# Mutating an antibody Fv against a Spiroplasma Impact N-terminal domain-containing protein

Target sequence, possibly one domain of the protein: MNQLTTSDVISNTLIIKKSKFICFIQKVTSEQAAKDFIATYQANDATHNCYAYIIGKNTDIIRKYDDGEPTNTAGKPIWEVLKANNLTNIVCLVIRYYGGIKLGAGGLIRAYANSVRDCLKLTPLEPYFEEITLEVTCDISKNKTIKDGLFHYFNITSYQTTFNDSLVTFTFNLRRENKTDFINYCEVNKISYTIF

Starting Fv, heavy chain (HC) and light chain (LC): VH: EVQLVQSGAEVKKPGESLKISCKGSGYSYRYYEIGWVRQMPGKGLEWMGIILVFSGVPRYSPSFQGQVTISADKSITTAYLQWSSLKASDTAMYYCARDIFDYENPYHWLWGQGTLVTVSS VL: DIVMTQTPLSSPVTLGQPASISCRSSQSLVNDEGDAFFSWLQQRPGQPPRLLIYEASNRDSGVPDRFSGSGAGTDFTLKISRVEAEDVGVYYCMQMLQYPLTFGGGTKVEIK

Backbone model:
Amino acid sequence: MNQLTTSDVISNTLIIKKSKFICFIQKVTSEQAAKDFIATYQANDATHNCYAYIIGKNTDIIRKYDDGEPTNTAGKPIWEVLKANNLTNIVCLVIRYYGGIKLGAGGLIRAYANSVRDCLKLTPLEPYFEEITLEVTCDISKNKTIKDGLFHYFNITSYQTTFNDSLVTFTFNLRRENKTDFINYCEVNKISYTIF
Amino acid sequence: EVQLVQSGAEVKKPGESLKISCKGSGYSYRYYEIGWVRQMPGKGLEWMGIILVFSGVPRYSPSFQGQVTISADKSITTAYLQWSSLKASDTAMYYCARDIFDYENPYHWLWGQGTLVTVSS
Amino acid sequence: DIVMTQTPLSSPVTLGQPASISCRSSQSLVNDEGDAFFSWLQQRPGQPPRLLIYEASNRDSGVPDRFSGSGAGTDFTLKISRVEAEDVGVYYCMQMLQYPLTFGGGTKVEIK
Repeated sequence: MNQLTTSDVISNTLIIKKSKFICFIQKVTSEQAAKDFIATYQANDATHNCYAYIIGKNTDIIRKYDDGEPTNTAGKPIWEVLKANNLTNIVCLVIRYYGGIKLGAGGLIRAYANSVRDCLKLTPLEPYFEEITLEVTCDISKNKTIKDGLFHYFNITSYQTTFNDSLVTFTFNLRRENKTDFINYCEVNKISYTIF
Repeated sequence: EVQLVQSGAEVKKPGESLKISCKGSGYSYRYYEIGWVRQMPGKGLEWMGIILVFSGVPRYSPSFQGQVTISADKSITTAYLQWSSLKASDTAMYYCARDIFDYENPYHWLWGQGTLVTVSS
Repeated sequence: DIVMTQTPLSSPVTLGQPASISCRSSQSLVNDEGDAFFSWLQQRPGQPPRLLIYEASNRDSGVPDRFSGSGAGTDFTLKISRVEAEDVGVYYCMQMLQYPLTFGGGTKVEIK
């Protein structure tokens, strides 16, 4: 699976048969964020506000919407371009200002698909990596040893810290591919951990 | 009536910052674009970039990426062109231009009057 | 980038005589649907550019009928049937098919 490399909104404009198609894309990690994006960037004065989004590591949440275009001539072509790029965690809105020339179903399918393709060319894609959540617990006197050793070795720079008496617990994320190395490091160095 | 009015001429020294403006009026549709064009003294036209004013999303010519900032204030229908540190080579006339999506003609562009920027020691 | 090559660089003409300006693009400016993304601009001395011709051949509102555009694909022509004093200036071709938008180098029309 792939994802966008940035959380910035990216847009591109395509003109076909005097109709203006404006494509907006953004990386999103929830369906609510996708809906918020659509509400923010849709235009009430546009002839059509069509979209698709794909959310989740298993693409569990998929939506396609034609907004008054003929059935499956807008939302489905948008989604098919996203799927062809193996994308997830993405929302794509394509708005259309109608220019007075009908495109027909085949023309619409091509227009919406090309609008998305052209927009995707503006940004690199990166692999989507599955992460696991870990906790490491140690005596508070070992705080610096954990940070200088374990966190440095795995390049862990973002974590939450909690204290209970003389113990400190660090909570952080690690790429699943590093799980075995993490376990080996902790076992060799006698570090107490929990994997969620 | 659709109009574009640019801010007045500027005389600056190298290293100074500058922000010039382009205000649209008489405009009715949400996702209009404003582009910026440079014309160096005695030279032709160069497209610098464009912005969808309502979204605030800019797009730059590769030659100008990282050299200027294009921004917008949708509440007053205004686009901006901004330098953090001017160079003498930035001396030029700067035009804004916008698409006139007059119903069925998305290819029309209206040009502002221009803003002369002079950068000299 | 789409390169726009404009000829001639200068076109001195006798008042009332025709002028012809050519522009060649490095690739076709017509999309798969047959739309032409080509315009002619006029810049009179001391003035901003203004649109003359859009979609290769359509005059903008208020442009005199002595101006005509023609061409398709990569080769485009602007003709002025009878040059008037007010036609003095620099004429630019422009493509709007893809970013970055690009212009021809300009043709100076002047009365000799």

The site spans the target's strands and neighbouring loops and helices. HC Tyr31 and Leu52 cover a hydrophobic patch around target Phe24, while HC Pro106, HC Tyr107 and LC Phe37 gather around target Ile15. Antibody carboxylates pair with target Lys18, Lys20 and Arg110.

Numbering is sequential along each chain, rather than following an antibody scheme. All structures and outcomes are computed, and none is experimentally confirmed.

## HC Pro106 to Ala, LC Tyr99 to His

This pair is predicted to be harmless but no improvement, so the starting design stays. In CDR-H3, Pro106 rests against target Ile15 and Lys18, whereas alanine only grazes Lys18. LC position 99 makes no lasting contact either way. Elsewhere, HC Phe101 gains packing against target Lys18 and Ser19, and HC Tyr29 loses its hydrogen bond to target Lys20. These shifts may cancel out.

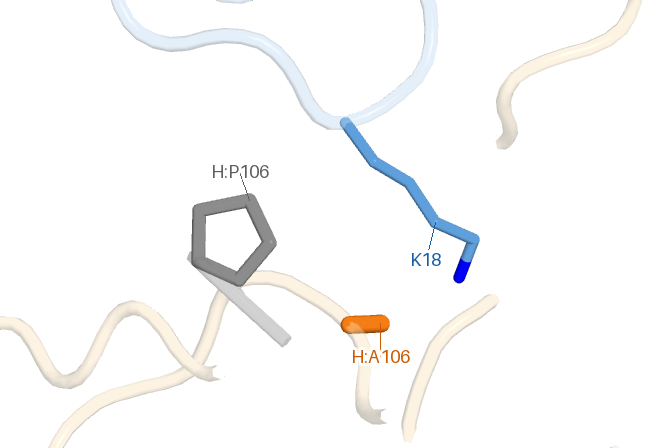
HC Pro106 to Ala beside target Lys18, with the old side chain gray, the new one orange and the target blue. Each close-up shows one of several predicted models, with close polar atoms joined by dashes; some don't hold up in repeat predictions, and the text doesn't count them.

## HC Tyr31 to Val, Leu52 to Ile, Glu104 to Pro

Predicted affinity decreases sharply, and the candidate cannot be placed reliably. HC Tyr31 normally lies against target Ile22, Phe24, Tyr41, Ala43 and Ile95 and hydrogen-bonds to the Tyr41 backbone. Valine lacks both the reach and the hydroxyl, making it a plausible culprit, though the other mutations may contribute.

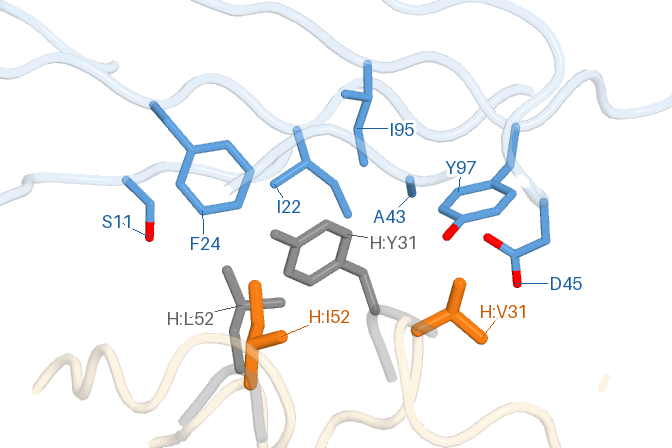
HC Tyr31 to Val and Leu52 to Ile, overlaid on the earlier pose near target Ile22, Phe24 and Ile95.

## HC Leu52 to Trp, LC Glu33 to Leu

These mutations are predicted to be very harmful, leaving the binding mode uncertain. LC Glu33 lies along target Ile16 and Lys17 and forms a salt bridge with Arg110, which leucine cannot do. Tryptophan may also be too bulky where HC Leu52 meets target Phe24.

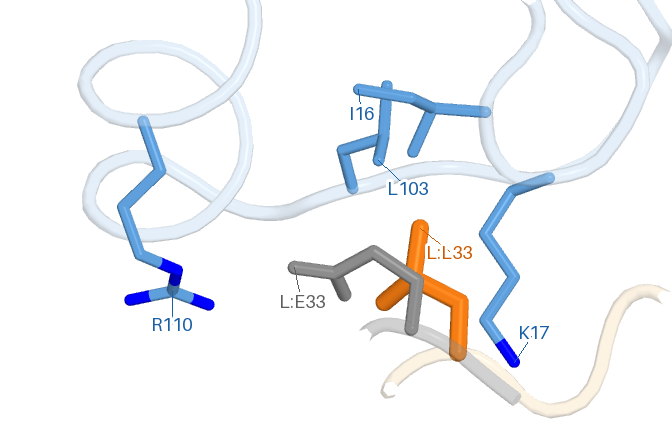
LC Glu33 to Leu, overlaid on the earlier pose near target Ile16, Lys17 and Arg110.

## HC Glu33 to Asp, Leu52 to Ile, Ser55 to Glu

The combination is predicted to diminish binding greatly. Without a trustworthy pose, the old contacts are the only guide. Aspartate may be too short to keep HC Glu33's hydrogen bond to target Thr13. Isoleucine changes the shape facing target Phe24, and glutamate puts a charge where the small HC Ser55 touches target Tyr41.

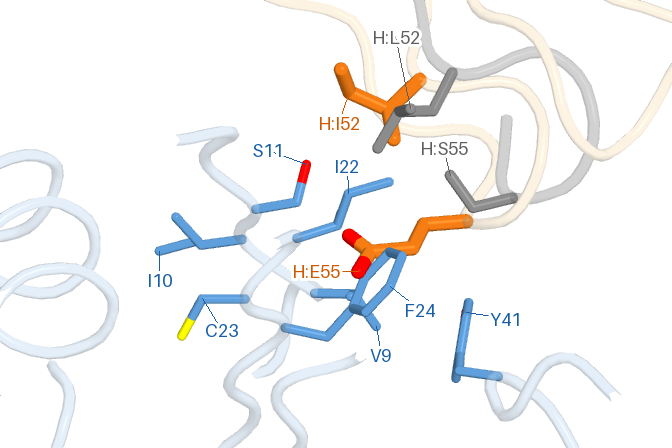
HC Ser55 to Glu and Leu52 to Ile, overlaid on the earlier pose near target Phe24 and Tyr41.

## HC Ser28 to Asp, Phe54 to Glu

A large decrease in predicted affinity follows, with no dependable pose. HC Ser28 brushes target Asp45, so an aspartate there might be repelled. HC Phe54 has no stable target contact to explain any cost of replacing it.

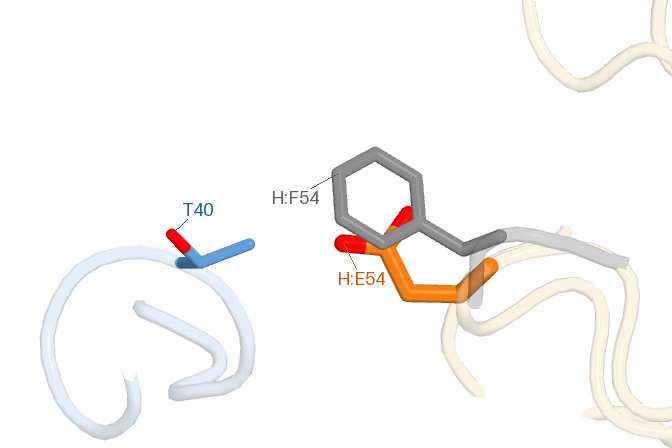
HC Phe54 to Glu, overlaid on the earlier pose near target Thr40.

## HC Asp99 to Gln, LC Asp35 to Tyr, LC Phe37 to Pro

This candidate is predicted to diminish binding, and its placement is uncertain. Neutral glutamine cannot keep HC Asp99's salt bridge to target Lys20. The LC mutations also put at risk Asp35's hydrogen bond to the target Lys17 backbone and Phe37's packing against target Ile15.

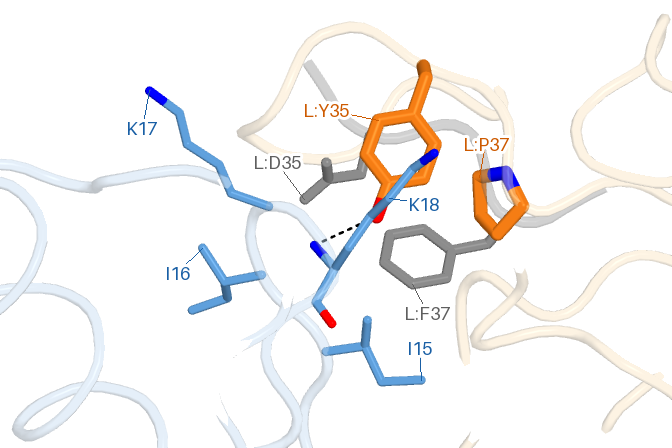
LC Asp35 to Tyr and Phe37 to Pro beside target Ile15 through Lys18.

## HC Phe101 to Trp, Asn105 to Gln

Together these CDR-H3 mutations are predicted to be very harmful. HC Phe101 sits against target Lys20 and Tyr97, while HC Asn105 skims target Lys18. Both replacements are larger and may crowd the loop, but no reliable structure emerges to show it.

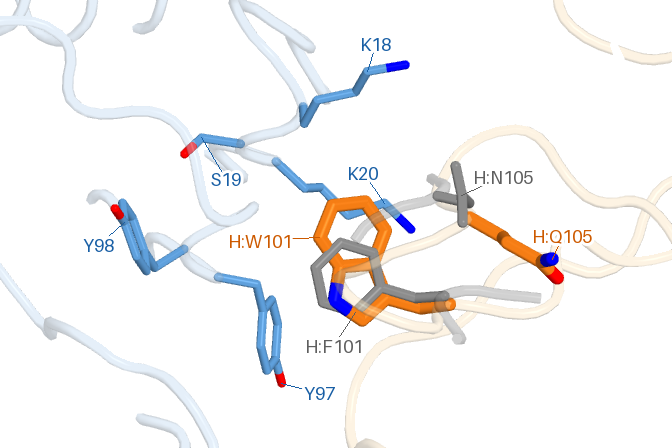
HC Phe101 to Trp and Asn105 to Gln near target Lys18, Lys20 and Tyr97.

## HC Tyr29 to Phe, Val53 to Pro

Predicted affinity decreases steeply, and the pose is unresolved. Phenylalanine keeps the ring that meets target Tyr97 but lacks a hydroxyl to bond with target Lys20. HC Val53 has no persistent target contact, so any harm from proline might come through the shape of CDR-H2.

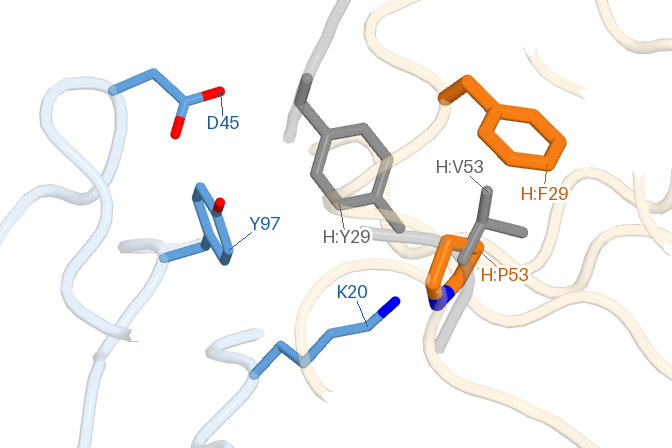
HC Tyr29 to Phe and Val53 to Pro, overlaid on the earlier pose near target Lys20, Asp45 and Tyr97.

## HC Ser28 to Ile, Glu33 to Ser, Glu104 to Arg

This set is predicted to be harmful and yields no convincing complex. Serine probably cannot reach target Thr13 as HC Glu33 does. HC Glu104 lies just within reach of target Lys18, where arginine could bring like charges together.

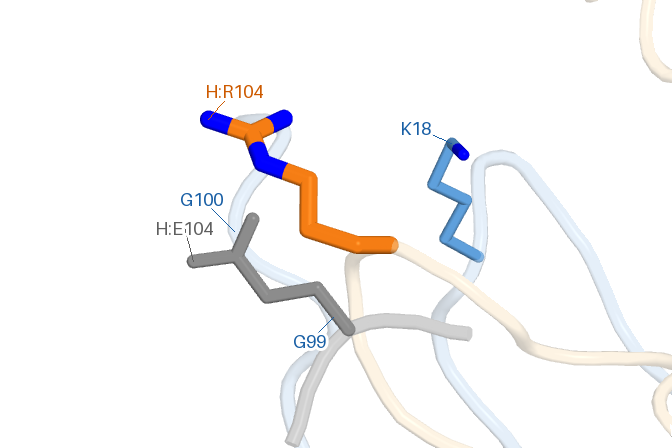
HC Glu104 to Arg, overlaid on the earlier pose near target Lys18, Gly99 and Gly100.

## HC Tyr29 to Thr, Arg59 to Ser, Phe101 to Tyr

These are predicted to diminish binding severely, and the new contacts cannot be assigned. HC Arg59 hydrogen-bonds to target Asn12 and leans on Leu122, both probably beyond serine's reach. The other mutations alter the antibody rings facing target Lys20 and Tyr97, so the blame cannot be divided.

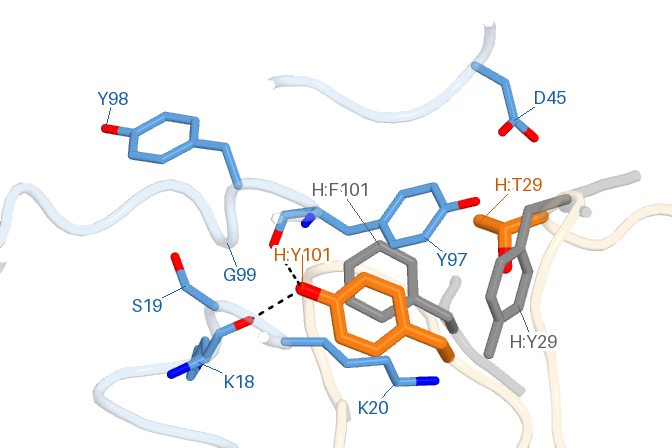
HC Phe101 to Tyr and Tyr29 to Thr near target Lys20, Asp45 and Tyr97.

## HC Phe54 to Tyr, Asn105 to His

Predicted affinity decreases greatly, with no well-defined pose. HC Phe54 does not engage the target steadily and HC Asn105 only grazes target Lys18, so the contacts do not explain this loss.

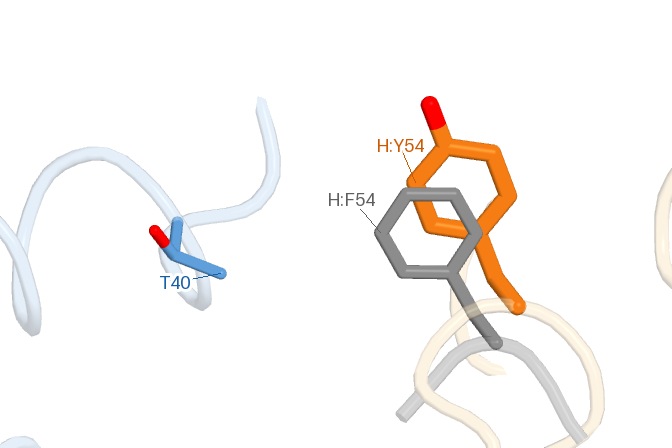
HC Phe54 to Tyr near target Thr40.

## HC Tyr29 to His, Tyr103 to Pro

This pair is predicted to boost binding, and it replaces the start as the best design so far. Histidine gives up tyrosine's hydrogen bond to target Lys20 and only lightly touches target Asp45 and Tyr97. HC position 103 trades glancing contact with target Tyr98 and Gly99 for equally faint contact with Lys18 and Gly99. The contacts do not account for the gain. Proline may stiffen CDR-H3 in a useful shape, but neither mutation is tested alone.

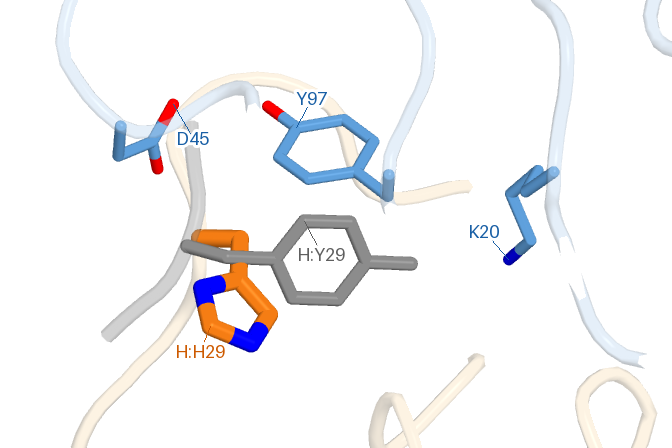
HC Tyr29 to His beside target Lys20, Asp45 and Tyr97.

## HC Arg30 to Pro, Tyr31 to Asp, Asp99 to Tyr

Added to the new best design so far, these are predicted to be very harmful, and no credible pose remains. HC Arg30 hydrogen-bonds to the backbone of target Thr40 and Gln42, and through its own backbone to target Asp45. Proline has neither a long donor side chain nor an amide hydrogen. HC Asp31 would bring charge to the hydrophobic patch, and HC Tyr99 cannot form the salt bridge to target Lys20.

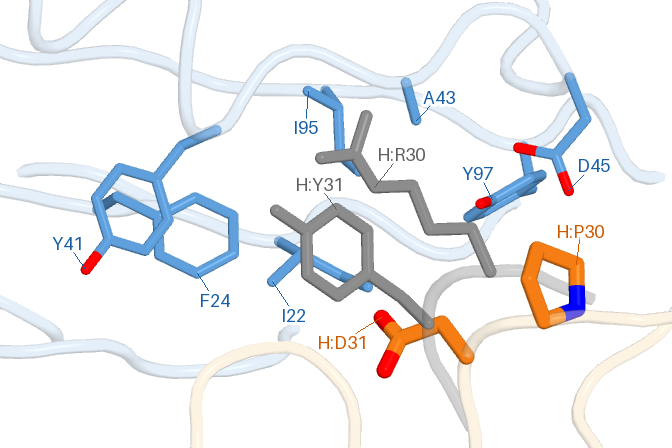
HC Tyr31 to Asp and Arg30 to Pro, overlaid on the earlier pose near target Phe24, Tyr41 and Asp45.

## HC His29 to Phe, HC Pro103 to Tyr, LC Leu97 to Arg

Predicted affinity decreases sharply from the best design so far, and the placement is unreliable. The candidate removes both recently adopted residues and adds a charge at LC 97, where leucine has no regular target contact. The faint old contacts explain little. Both candidates carrying HC Phe29 fare badly, though always alongside other mutations.

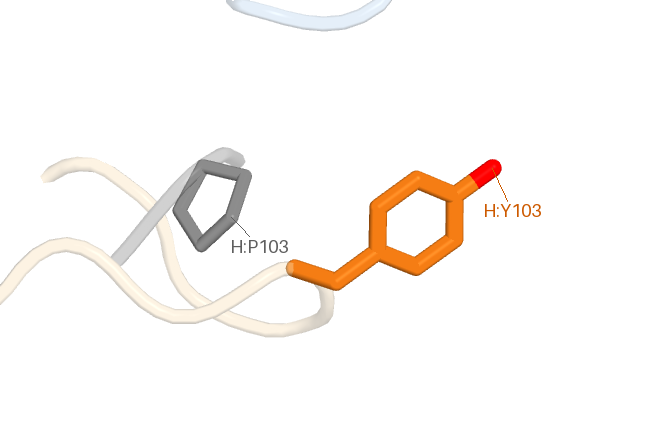
HC Pro103 to Tyr, overlaid on the earlier pose, with no target residue close enough to draw.

## HC Arg30 to Lys, Val57 to Ile, Tyr107 to Leu

Predicted affinity increases, and all three join HC His29 and Pro103 in the best design so far. Lysine, also long and positive, preserves arginine's hydrogen bonds to target Thr40, Gln42 and Asp45. Leucine covers target Ile15 as tyrosine does, suggesting that a ring is unnecessary there. HC Val57 only brushes target Val9 and Ser11, whereas isoleucine, one carbon larger, settles against Val9. That hydrophobic contact is a plausible source of the gain, but it is not isolated.

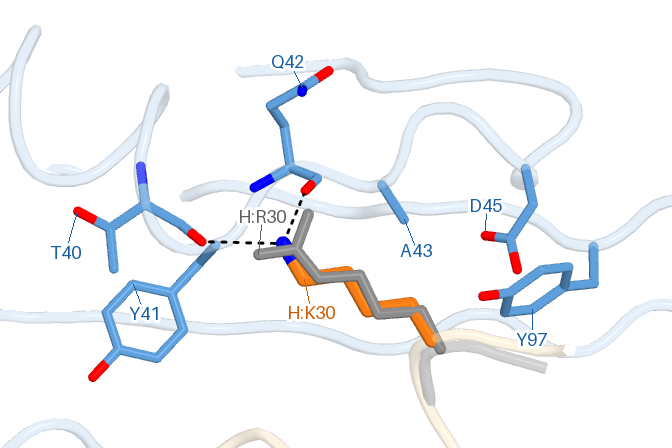
HC Arg30 to Lys beside target Thr40, Gln42, Ala43 and Asp45.

## HC Tyr32 to Phe, Phe101 to Trp

The pair is predicted to diminish binding and is not kept. Tryptophan meets target Lys20 and Tyr97 just as phenylalanine does, and HC position 32 has no sustained contact before or after, so the contacts leave the loss unexplained. Both candidates with HC Trp101 lose ground, hinting that the larger ring fits less well.

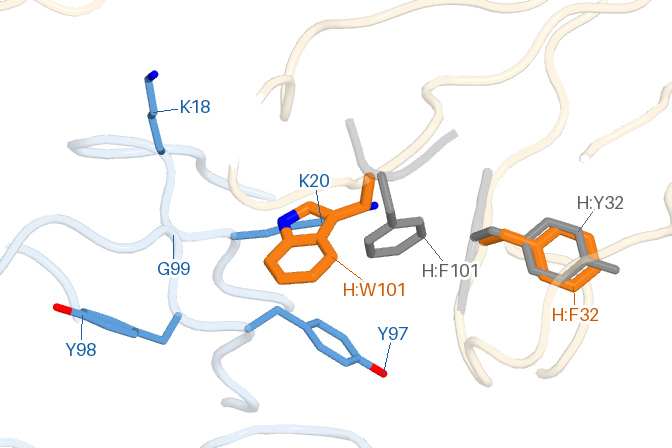
HC Phe101 to Trp and Tyr32 to Phe near target Lys18, Lys20 and Tyr97.

## The final design and what the target wants

The best design overall: VH: EVQLVQSGAEVKKPGESLKISCKGSGYSHKYYEIGWVRQMPGKGLEWMGIILVFSGIPRYSPSFQGQVTISADKSITTAYLQWSSLKASDTAMYYCARDIFDPENPLHWLWGQGTLVTVSS VL: DIVMTQTPLSSPVTLGQPASISCRSSQSLVNDEGDAFFSWLQQRPGQPPRLLIYEASNRDSGVPDRFSGSGAGTDFTLKISRVEAEDVGVYYCMQMLQYPLTFGGGTKVEIK

It carries HC Tyr29 to His, Arg30 to Lys, Val57 to Ile, Tyr103 to Pro and Tyr107 to Leu, with the LC unchanged. Its predicted binding is far better than the start's, and confidence in the modelled interface is moderate. In this final model, HC His29 rests against target Tyr97, and the HC Glu104 backbone hydrogen-bonds to target Lys18.

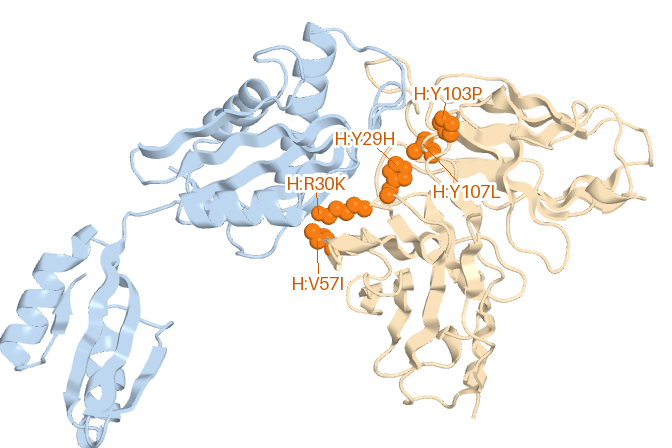
The final complex, with the target pale blue, the antibody pale orange and the mutated side chains as orange spheres.

The predictions favor well-fitted hydrophobic cover for the target's strands: HC Tyr31 and Leu52 over target Ile22 and Phe24, HC Ile57 on target Val9, and HC Phe101 and His29 against target Tyr97. Around target Ile15 they favor HC Leu107 and LC Phe37, while HC 106 appears to tolerate alanine as well as proline. HC Pro103 belongs to the favored combination despite little direct contact.

They also favor acids facing the target's basic residues: HC Asp99 for Lys20, LC Glu55 for Lys18 and LC Glu33 for Arg110. Hydrogen bonds come from a long positive side chain at HC 30, along with HC Glu33, HC Arg59 and LC Asp35.

The predictions disfavor combinations that shrink HC Tyr31, replace HC Leu52 or Phe54, enlarge HC Phe101, shorten HC Glu33 or neutralize a salt bridge. Because every candidate changes several residues at once, these preferences are firmer for the combinations than for any single position.